Nanobody variants against the RRM domain of human Lupus La protein

The target is the RRM domain of human Lupus La protein: RSVYIKGFPTDATLDDIKEWLEDKGQVLNIQMRRTLHKAFKGSIFVVFDSIESAKKFVETPGQKYKETDLLILFKDD

The starting nanobody, numbered sequentially along its chain, is: QLQLVESGGGLVQAGGSMRLSCAASRNIDNYFFGWHRQAPGKQRELVAWIYRGQTGGADSVKGRFTISRDNTKNTVYLQMNSLKVEDTAVYYCAALDRYDYEDYWGQGTQVTVSS

Predicted structure:
Amino acid sequence: RSVYIKGFPTDATLDDIKEWLEDKGQVLNIQMRRTLHKAFKGSIFVVFDSIESAKKFVETPGQKYKETDLLILFKDD
Amino acid sequence: QLQLVESGGGLVQAGGSMRLSCAASRNIDNYFFGWHRQAPGKQRELVAWIYRGQTGGADSVKGRFTISRDNTKNTVYLQMNSLKVEDTAVYYCAALDRYDYEDYWGQGTQVTVSS
């Protein structure tokens, strides 16, 4: 259900990322990853409403945010 | 503790080529690798990344920069072709542990592209 996404610009806000995710599936939670100094790292964890939604999202090829290819992975536990 | 050492930077003429290396102190199978760069007065940006058989990067370097990995040497490379003055920056190798999401950074190598 959890997905790791890397490649966002470090000046992206939570609202920017929510807007980008609106057409990607039903998202329950977004965690922005930050440094010890609270600066955004450019990567997030996303929880989808189901394994099926997460799988569809991860298996969609060629996803970008603005002009950068995103790395998209299932989060291992 | 994973240590990363960049090498290969320097001065190069516009239109030229250069290859950066990032040597890792341990086996690198579980790591996502990225090359980042930071030009004076600008934010550090992700330029190219590699994870297992997948690669990606910024549109500004597509077709000119190629990232590759040699797991037998624990080394990641950035081949930079058709260099432009705007590619001038400090280039950093960064690794992310795939399982605990801890980050490791090298100290950086300067690339200067002159016209």

All structures and binding effects described here are computed predictions rather than laboratory measurements.

Problem. Binder Trp49, in CDR2, hydrogen-bonds to the backbone of target Asp69 and rests against Leu70 and Leu71. In the model, does Trp49Lys tighten or loosen the complex?

Solution. It greatly loosens the modelled complex, so the starting design remains the template, the best design so far. No reliable binding arrangement emerges. A flexible, charged side chain probably makes a poor partner for the target's two leucines.

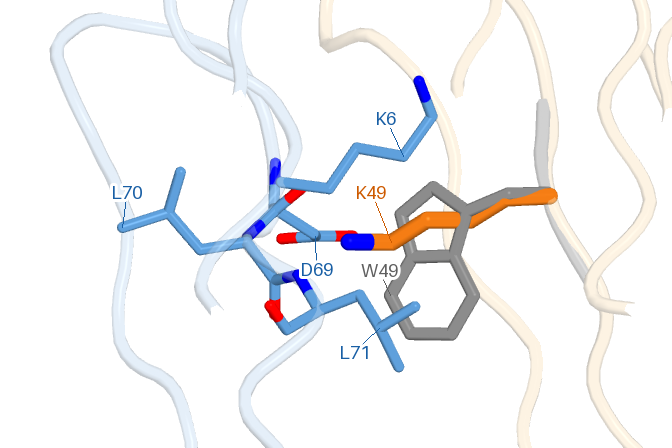
Trp49Lys overlaid on the template's pose near target Lys6, Asp69, Leu70 and Leu71, with the old side chain gray, the new one orange and target residues blue. Here and below, any dashes link polar atoms that lie close in one sampled model; the description keeps to bonds found in a majority of the models.

Problem. Trp49Phe puts a smaller aromatic ring in place of the indole that meets target Asp69, Leu70 and Leu71. Does it strengthen or weaken the predicted complex?

Solution. It does neither, and the template stays. Phe49 lacks the hydrogen bond but touches all three residues, while binder Phe32 shifts from target Lys6 to Leu73. This suggests that aromatic packing matters more here than the hydrogen bond.

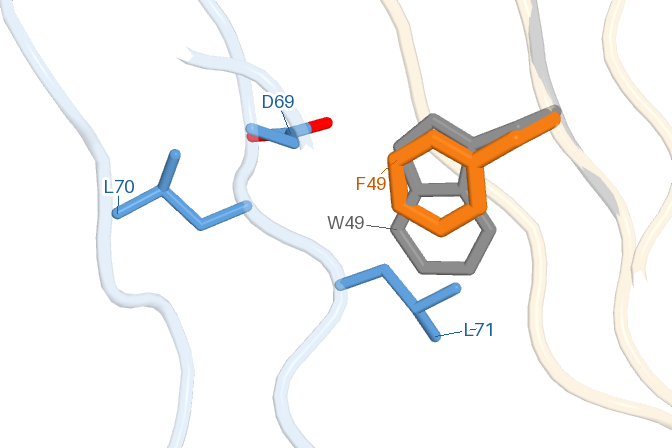
Trp49Phe beside target Asp69, Leu70 and Leu71.

Problem. Binder Asp103, in CDR3, forms a salt bridge with target Lys41. What would you expect Asp103Met to do to binding, if anything?

Solution. It is predicted to weaken binding sharply, so Asp103 stays. The model cannot place this variant with confidence. Methionine has no charge to pair with the lysine, which is the likely cost.

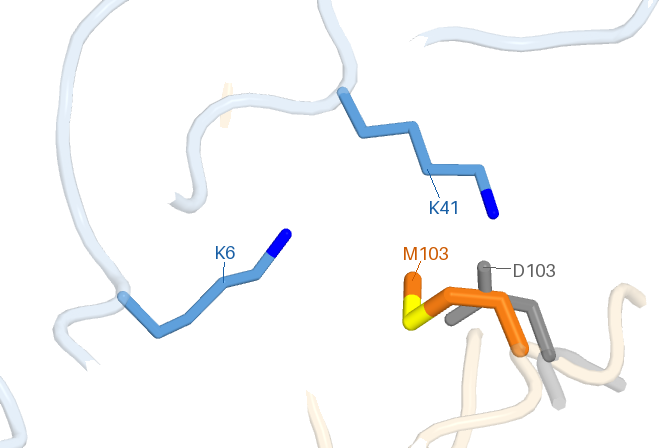
Asp103Met with target Lys6 and Lys41.

Problem. Trp49Glu puts an acid where the binder's indole contacts target Asp69, Leu70 and Leu71. Is this variant a gain or a loss for binding, in your view?

Solution. It is a predicted loss, and the template is unchanged. There is no dependable pose to inspect, but a carboxylate presumably suits the leucines poorly and may be repelled by Asp69.

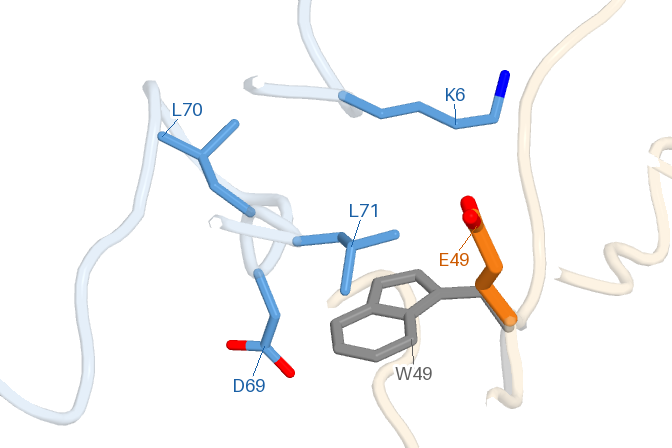
Trp49Glu overlaid on the template's pose near target Lys6, Asp69, Leu70 and Leu71.

Problem. Binder Leu96, in CDR3, lies against target Tyr4. In the model, does Leu96Trp tighten or loosen the complex?

Solution. Neither; the modelled complex is about as strong as before, and Leu96 stays. Trp96 leans on target Lys6 instead of Tyr4, so the larger side chain may simply trade one contact for another of similar worth.

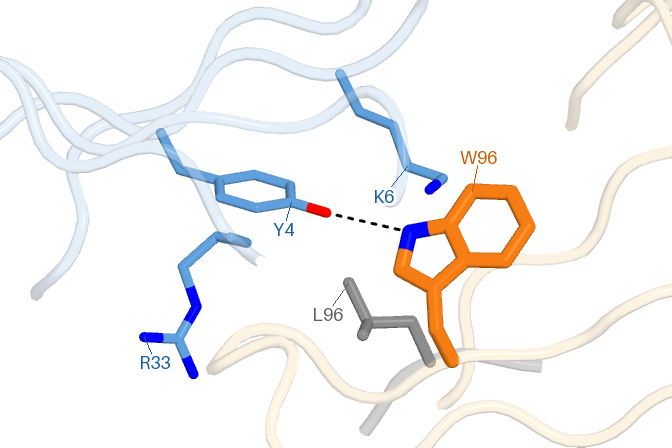
Leu96Trp with target Tyr4, Lys6 and Arg33.

Problem. Trp49Val brings a small, branched side chain to the binder position that touches target Asp69, Leu70 and Leu71. Does it strengthen or weaken the complex?

Solution. It weakens the predicted complex severely and is set aside. The variant finds no convincing placement. Valine is hydrophobic, but probably too small to cover the surface that an aromatic ring spans.

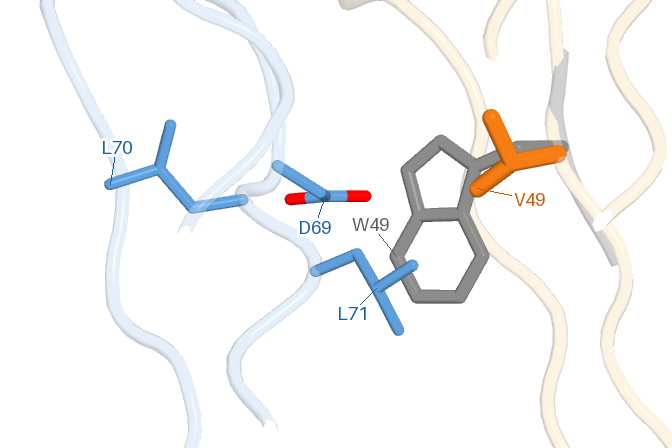
Trp49Val overlaid on the template's pose near target Asp69, Leu70 and Leu71.

Problem. Binder Ala58, in CDR2, only grazes the target loop residues Glu67 and Thr68. What effect, if any, would you expect from Ala58His?

Solution. It is predicted to strengthen binding, and this variant becomes the template. His58 settles against Glu67. The larger, polar ring plausibly fills space that alanine leaves open beside this acidic loop, although no salt bridge from it is seen.

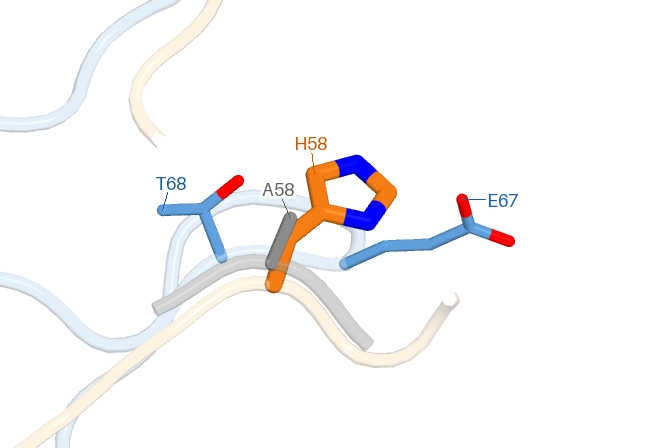
Ala58His beside target Glu67 and Thr68.

Problem. In this template, binder Asp103 forms salt bridges with target Arg33 and Lys41. Would you call Asp103Glu a gain or a loss for binding?

Solution. It is a computed loss, so Asp103 is kept. Glu103 makes neither bridge and only brushes Lys41. Binder Gln43 loses its hydrogen bond to target Thr10, and binder Leu96 and Tyr101 leave target Tyr4. New contacts, from binder Trp49, Leu96 and Tyr99 to target Asp69, Lys6 and Tyr4 respectively, do not compensate. With the charge unchanged, the extra methylene probably misplaces the carboxylate.

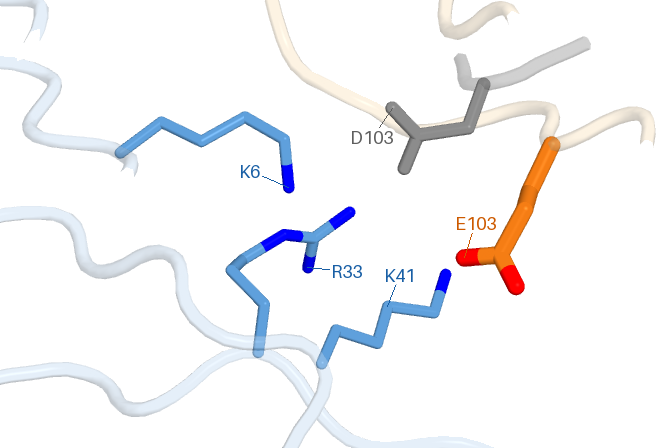
Asp103Glu with target Lys6, Arg33 and Lys41.

Problem. Binder Trp49 still bonds to the backbone of target Asp69 and covers Leu70 and Leu71. Does Trp49Ile tighten or loosen the modelled complex?

Solution. It loosens it greatly in the model, and the template stands. The nanobody adopts a different pose, with Ile49 against target Leu71 and Leu73. A branched aliphatic group apparently cannot hold the original arrangement as a flat ring does.

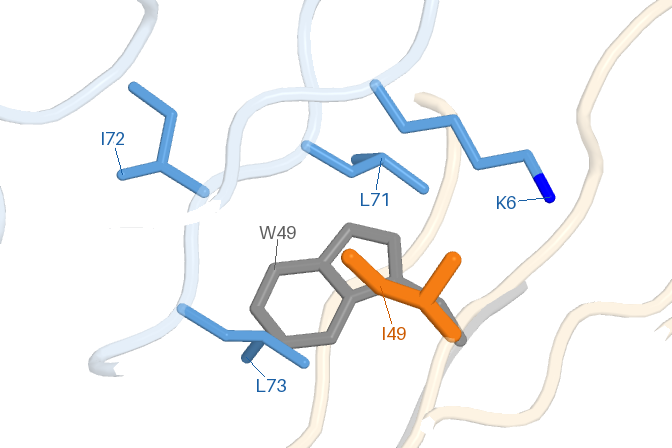
Trp49Ile, with the template overlaid on the variant's pose, near target Lys6, Leu71, Ile72 and Leu73.

Problem. Binder Tyr51, in CDR2, rests on Leu73 in a target strand. Does Tyr51Val strengthen or weaken the complex?

Solution. It strengthens the predicted complex and joins Ala58His in the template. Val51 contacts target Leu71, which binder Phe32 no longer touches, and binder Trp49 gains packing against target Asp69. A compact hydrophobic side chain may let CDR2 sit more snugly on this strand.

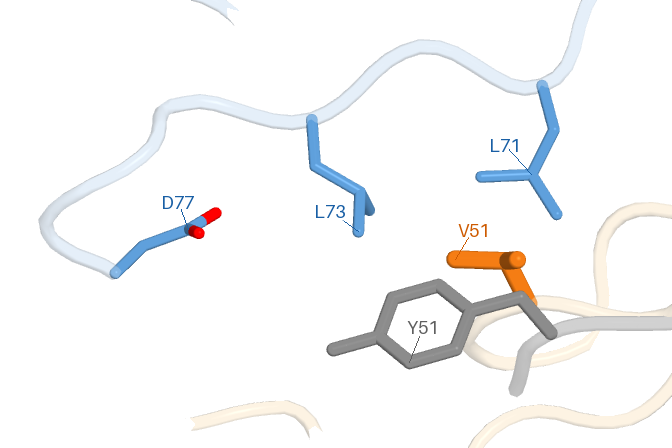
Tyr51Val with target Leu71, Leu73 and Asp77.

Problem. Binder Trp49 now lies against target Asp69, Leu70 and Leu71 and keeps its hydrogen bond. What would you expect Trp49Lys to do in this template?

Solution. It is predicted to weaken binding drastically and is not kept. Again no trustworthy pose results, suggesting that His58 and Val51 cannot make up for the missing ring.

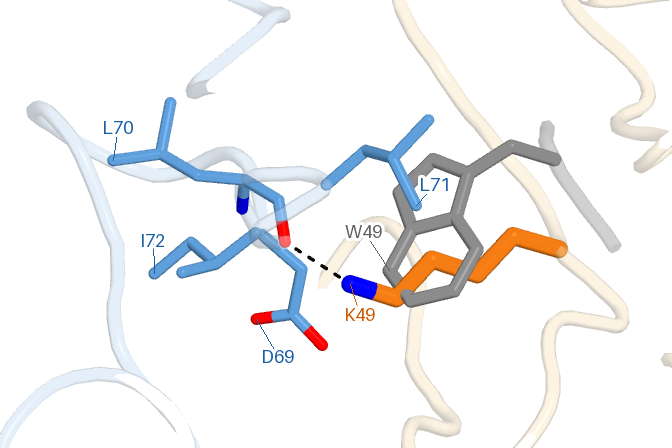
Trp49Lys with target Asp69, Leu70, Leu71 and Ile72.

Problem. Binder Phe32, in CDR1, touches target Leu73. Is Phe32Tyr a gain or a loss for binding, in your view?

Solution. Seemingly neither; the prediction is a wash, and Phe32 stays. Tyr32 keeps the Leu73 contact, and binder Val51 also reaches that leucine. The ring probably does the same job with or without a hydroxyl.

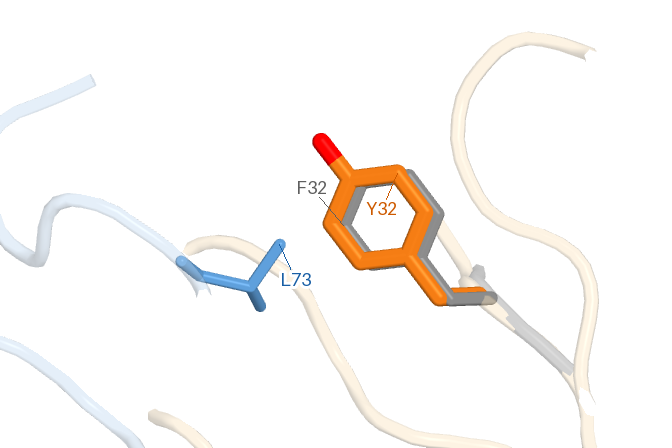
Phe32Tyr beside target Leu73.

Problem. Binder Thr55, in CDR2, has no consistent contact with the target. In the model, does Thr55Ile tighten or loosen the complex?

Solution. Neither; modelled binding is essentially unchanged, and Thr55 is retained. Ile55 also finds no lasting partner, which likely explains why added hydrophobicity earns nothing. Binder Tyr101 loses hydrogen bonds to the backbone of target Phe74 and Lys75 without evident cost.

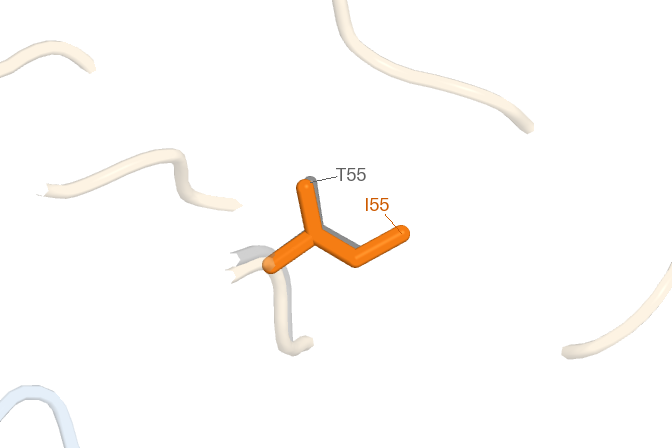
Thr55Ile, with no target residue close enough to draw.

Problem. Leu96Val shortens the binder's CDR3 side chain that sits against target Tyr4. Does it strengthen or weaken the complex?

Solution. It strengthens the computed complex and enters the template alongside Ala58His and Tyr51Val. Val96 scarcely reaches Tyr4, but binder Phe32 gains contacts with target Tyr4 and Leu71, and binder framework residue Leu46 meets target Lys6. The benefit may therefore be indirect, with valine letting its neighbors close in. Size is not a simple rule here, since tryptophan roughly matches leucine in the starting design.

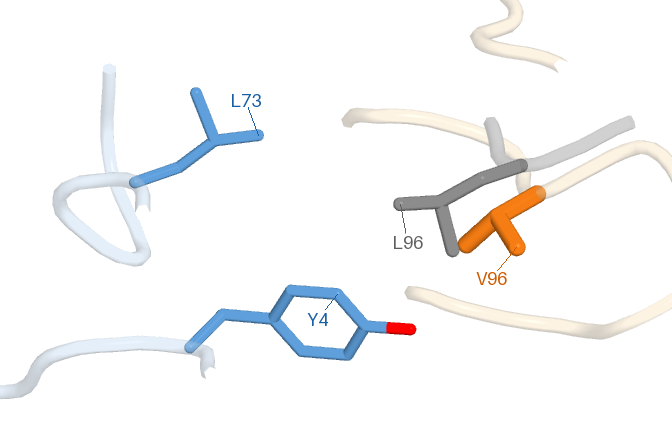
Leu96Val with target Tyr4 and Leu73.

Problem. Binder Trp49 retains its hydrogen bond and its contacts with target Asp69, Leu70 and Leu71. What, if anything, would you expect Trp49Met to do to binding?

Solution. It is predicted to weaken binding greatly, so Trp49 stays. Met49 touches the same three residues without the hydrogen bond. Binder Phe32 leaves target Tyr4 and Leu71, and binder His36 loses a hydrogen bond to target Lys6, which binder Val96 now touches. Phenylalanine also lacks the bond to Asp69 yet is tolerated in the starting design, so the likelier cause is the loss of a rigid ring that supports neighboring contacts.

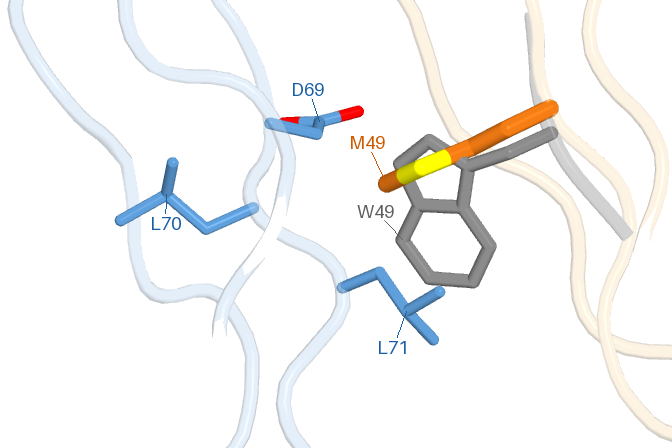
Trp49Met beside target Asp69, Leu70 and Leu71.

Problem. With Val96 in the template, Trp49Lys again replaces the indole that meets target Asp69, Leu70 and Leu71. Would you judge it a gain or a loss?

Solution. It is a large predicted loss, and the template holds. The model offers no credible pose, consistent with a continuing need for an aromatic side chain here.

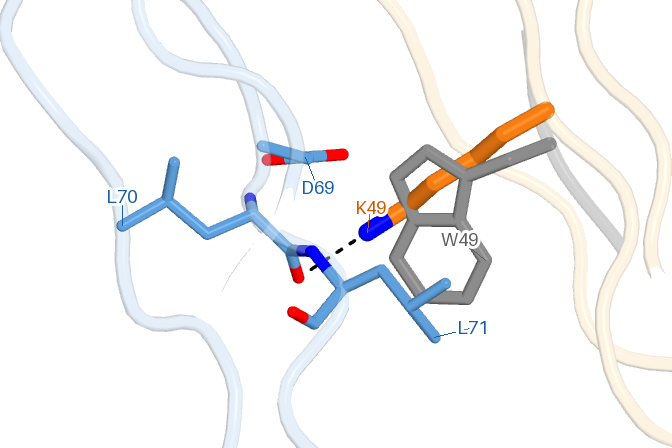
Trp49Lys with target Asp69, Leu70 and Leu71.

The best design overall is Tyr51Val + Ala58His + Leu96Val, which has a confidently modelled interface and is predicted to bind far better than the start: QLQLVESGGGLVQAGGSMRLSCAASRNIDNYFFGWHRQAPGKQRELVAWIVRGQTGGHDSVKGRFTISRDNTKNTVYLQMNSLKVEDTAVYYCAAVDRYDYEDYWGQGTQVTVSS

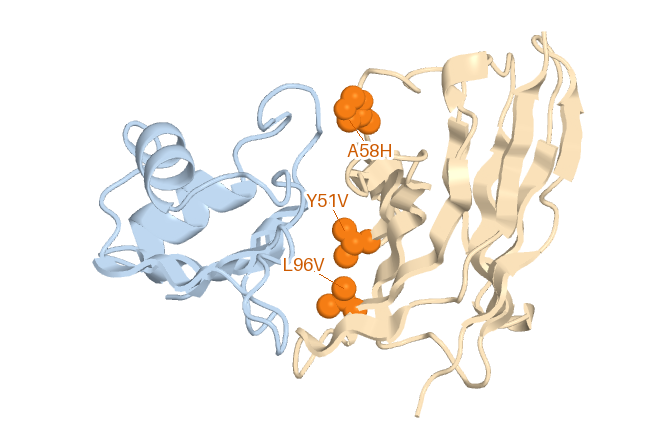
The whole final complex, with the target pale blue, the binder pale orange and the side chains of Tyr51Val + Ala58His + Leu96Val as orange spheres.

Against this target, the predictions favor two anchors. Binder position 49 needs an aromatic ring over target Asp69, Leu70 and Leu71: tryptophan, or phenylalanine in the one template where it is tried. Binder position 103 needs aspartate, whose charge and length appear to suit target Arg33 and Lys41. Around these, the models prefer compact valines at 51 and 96, and histidine at 58 against target Glu67. Either phenylalanine or tyrosine serves at 32.

Other modelled contacts go untested by mutation. Binder Gly57 and Asp59 pair with the backbone of target Asp69 and Glu67, and Asp59 also forms a salt bridge with target Lys64. Binder Tyr101 lies against target Tyr4, Phe45 and Lys75.

The predictions argue against charged or aliphatic side chains at binder position 49, and against removing or lengthening the acid at 103. They show no reward for extra bulk at 96 or extra hydrophobicity at 55.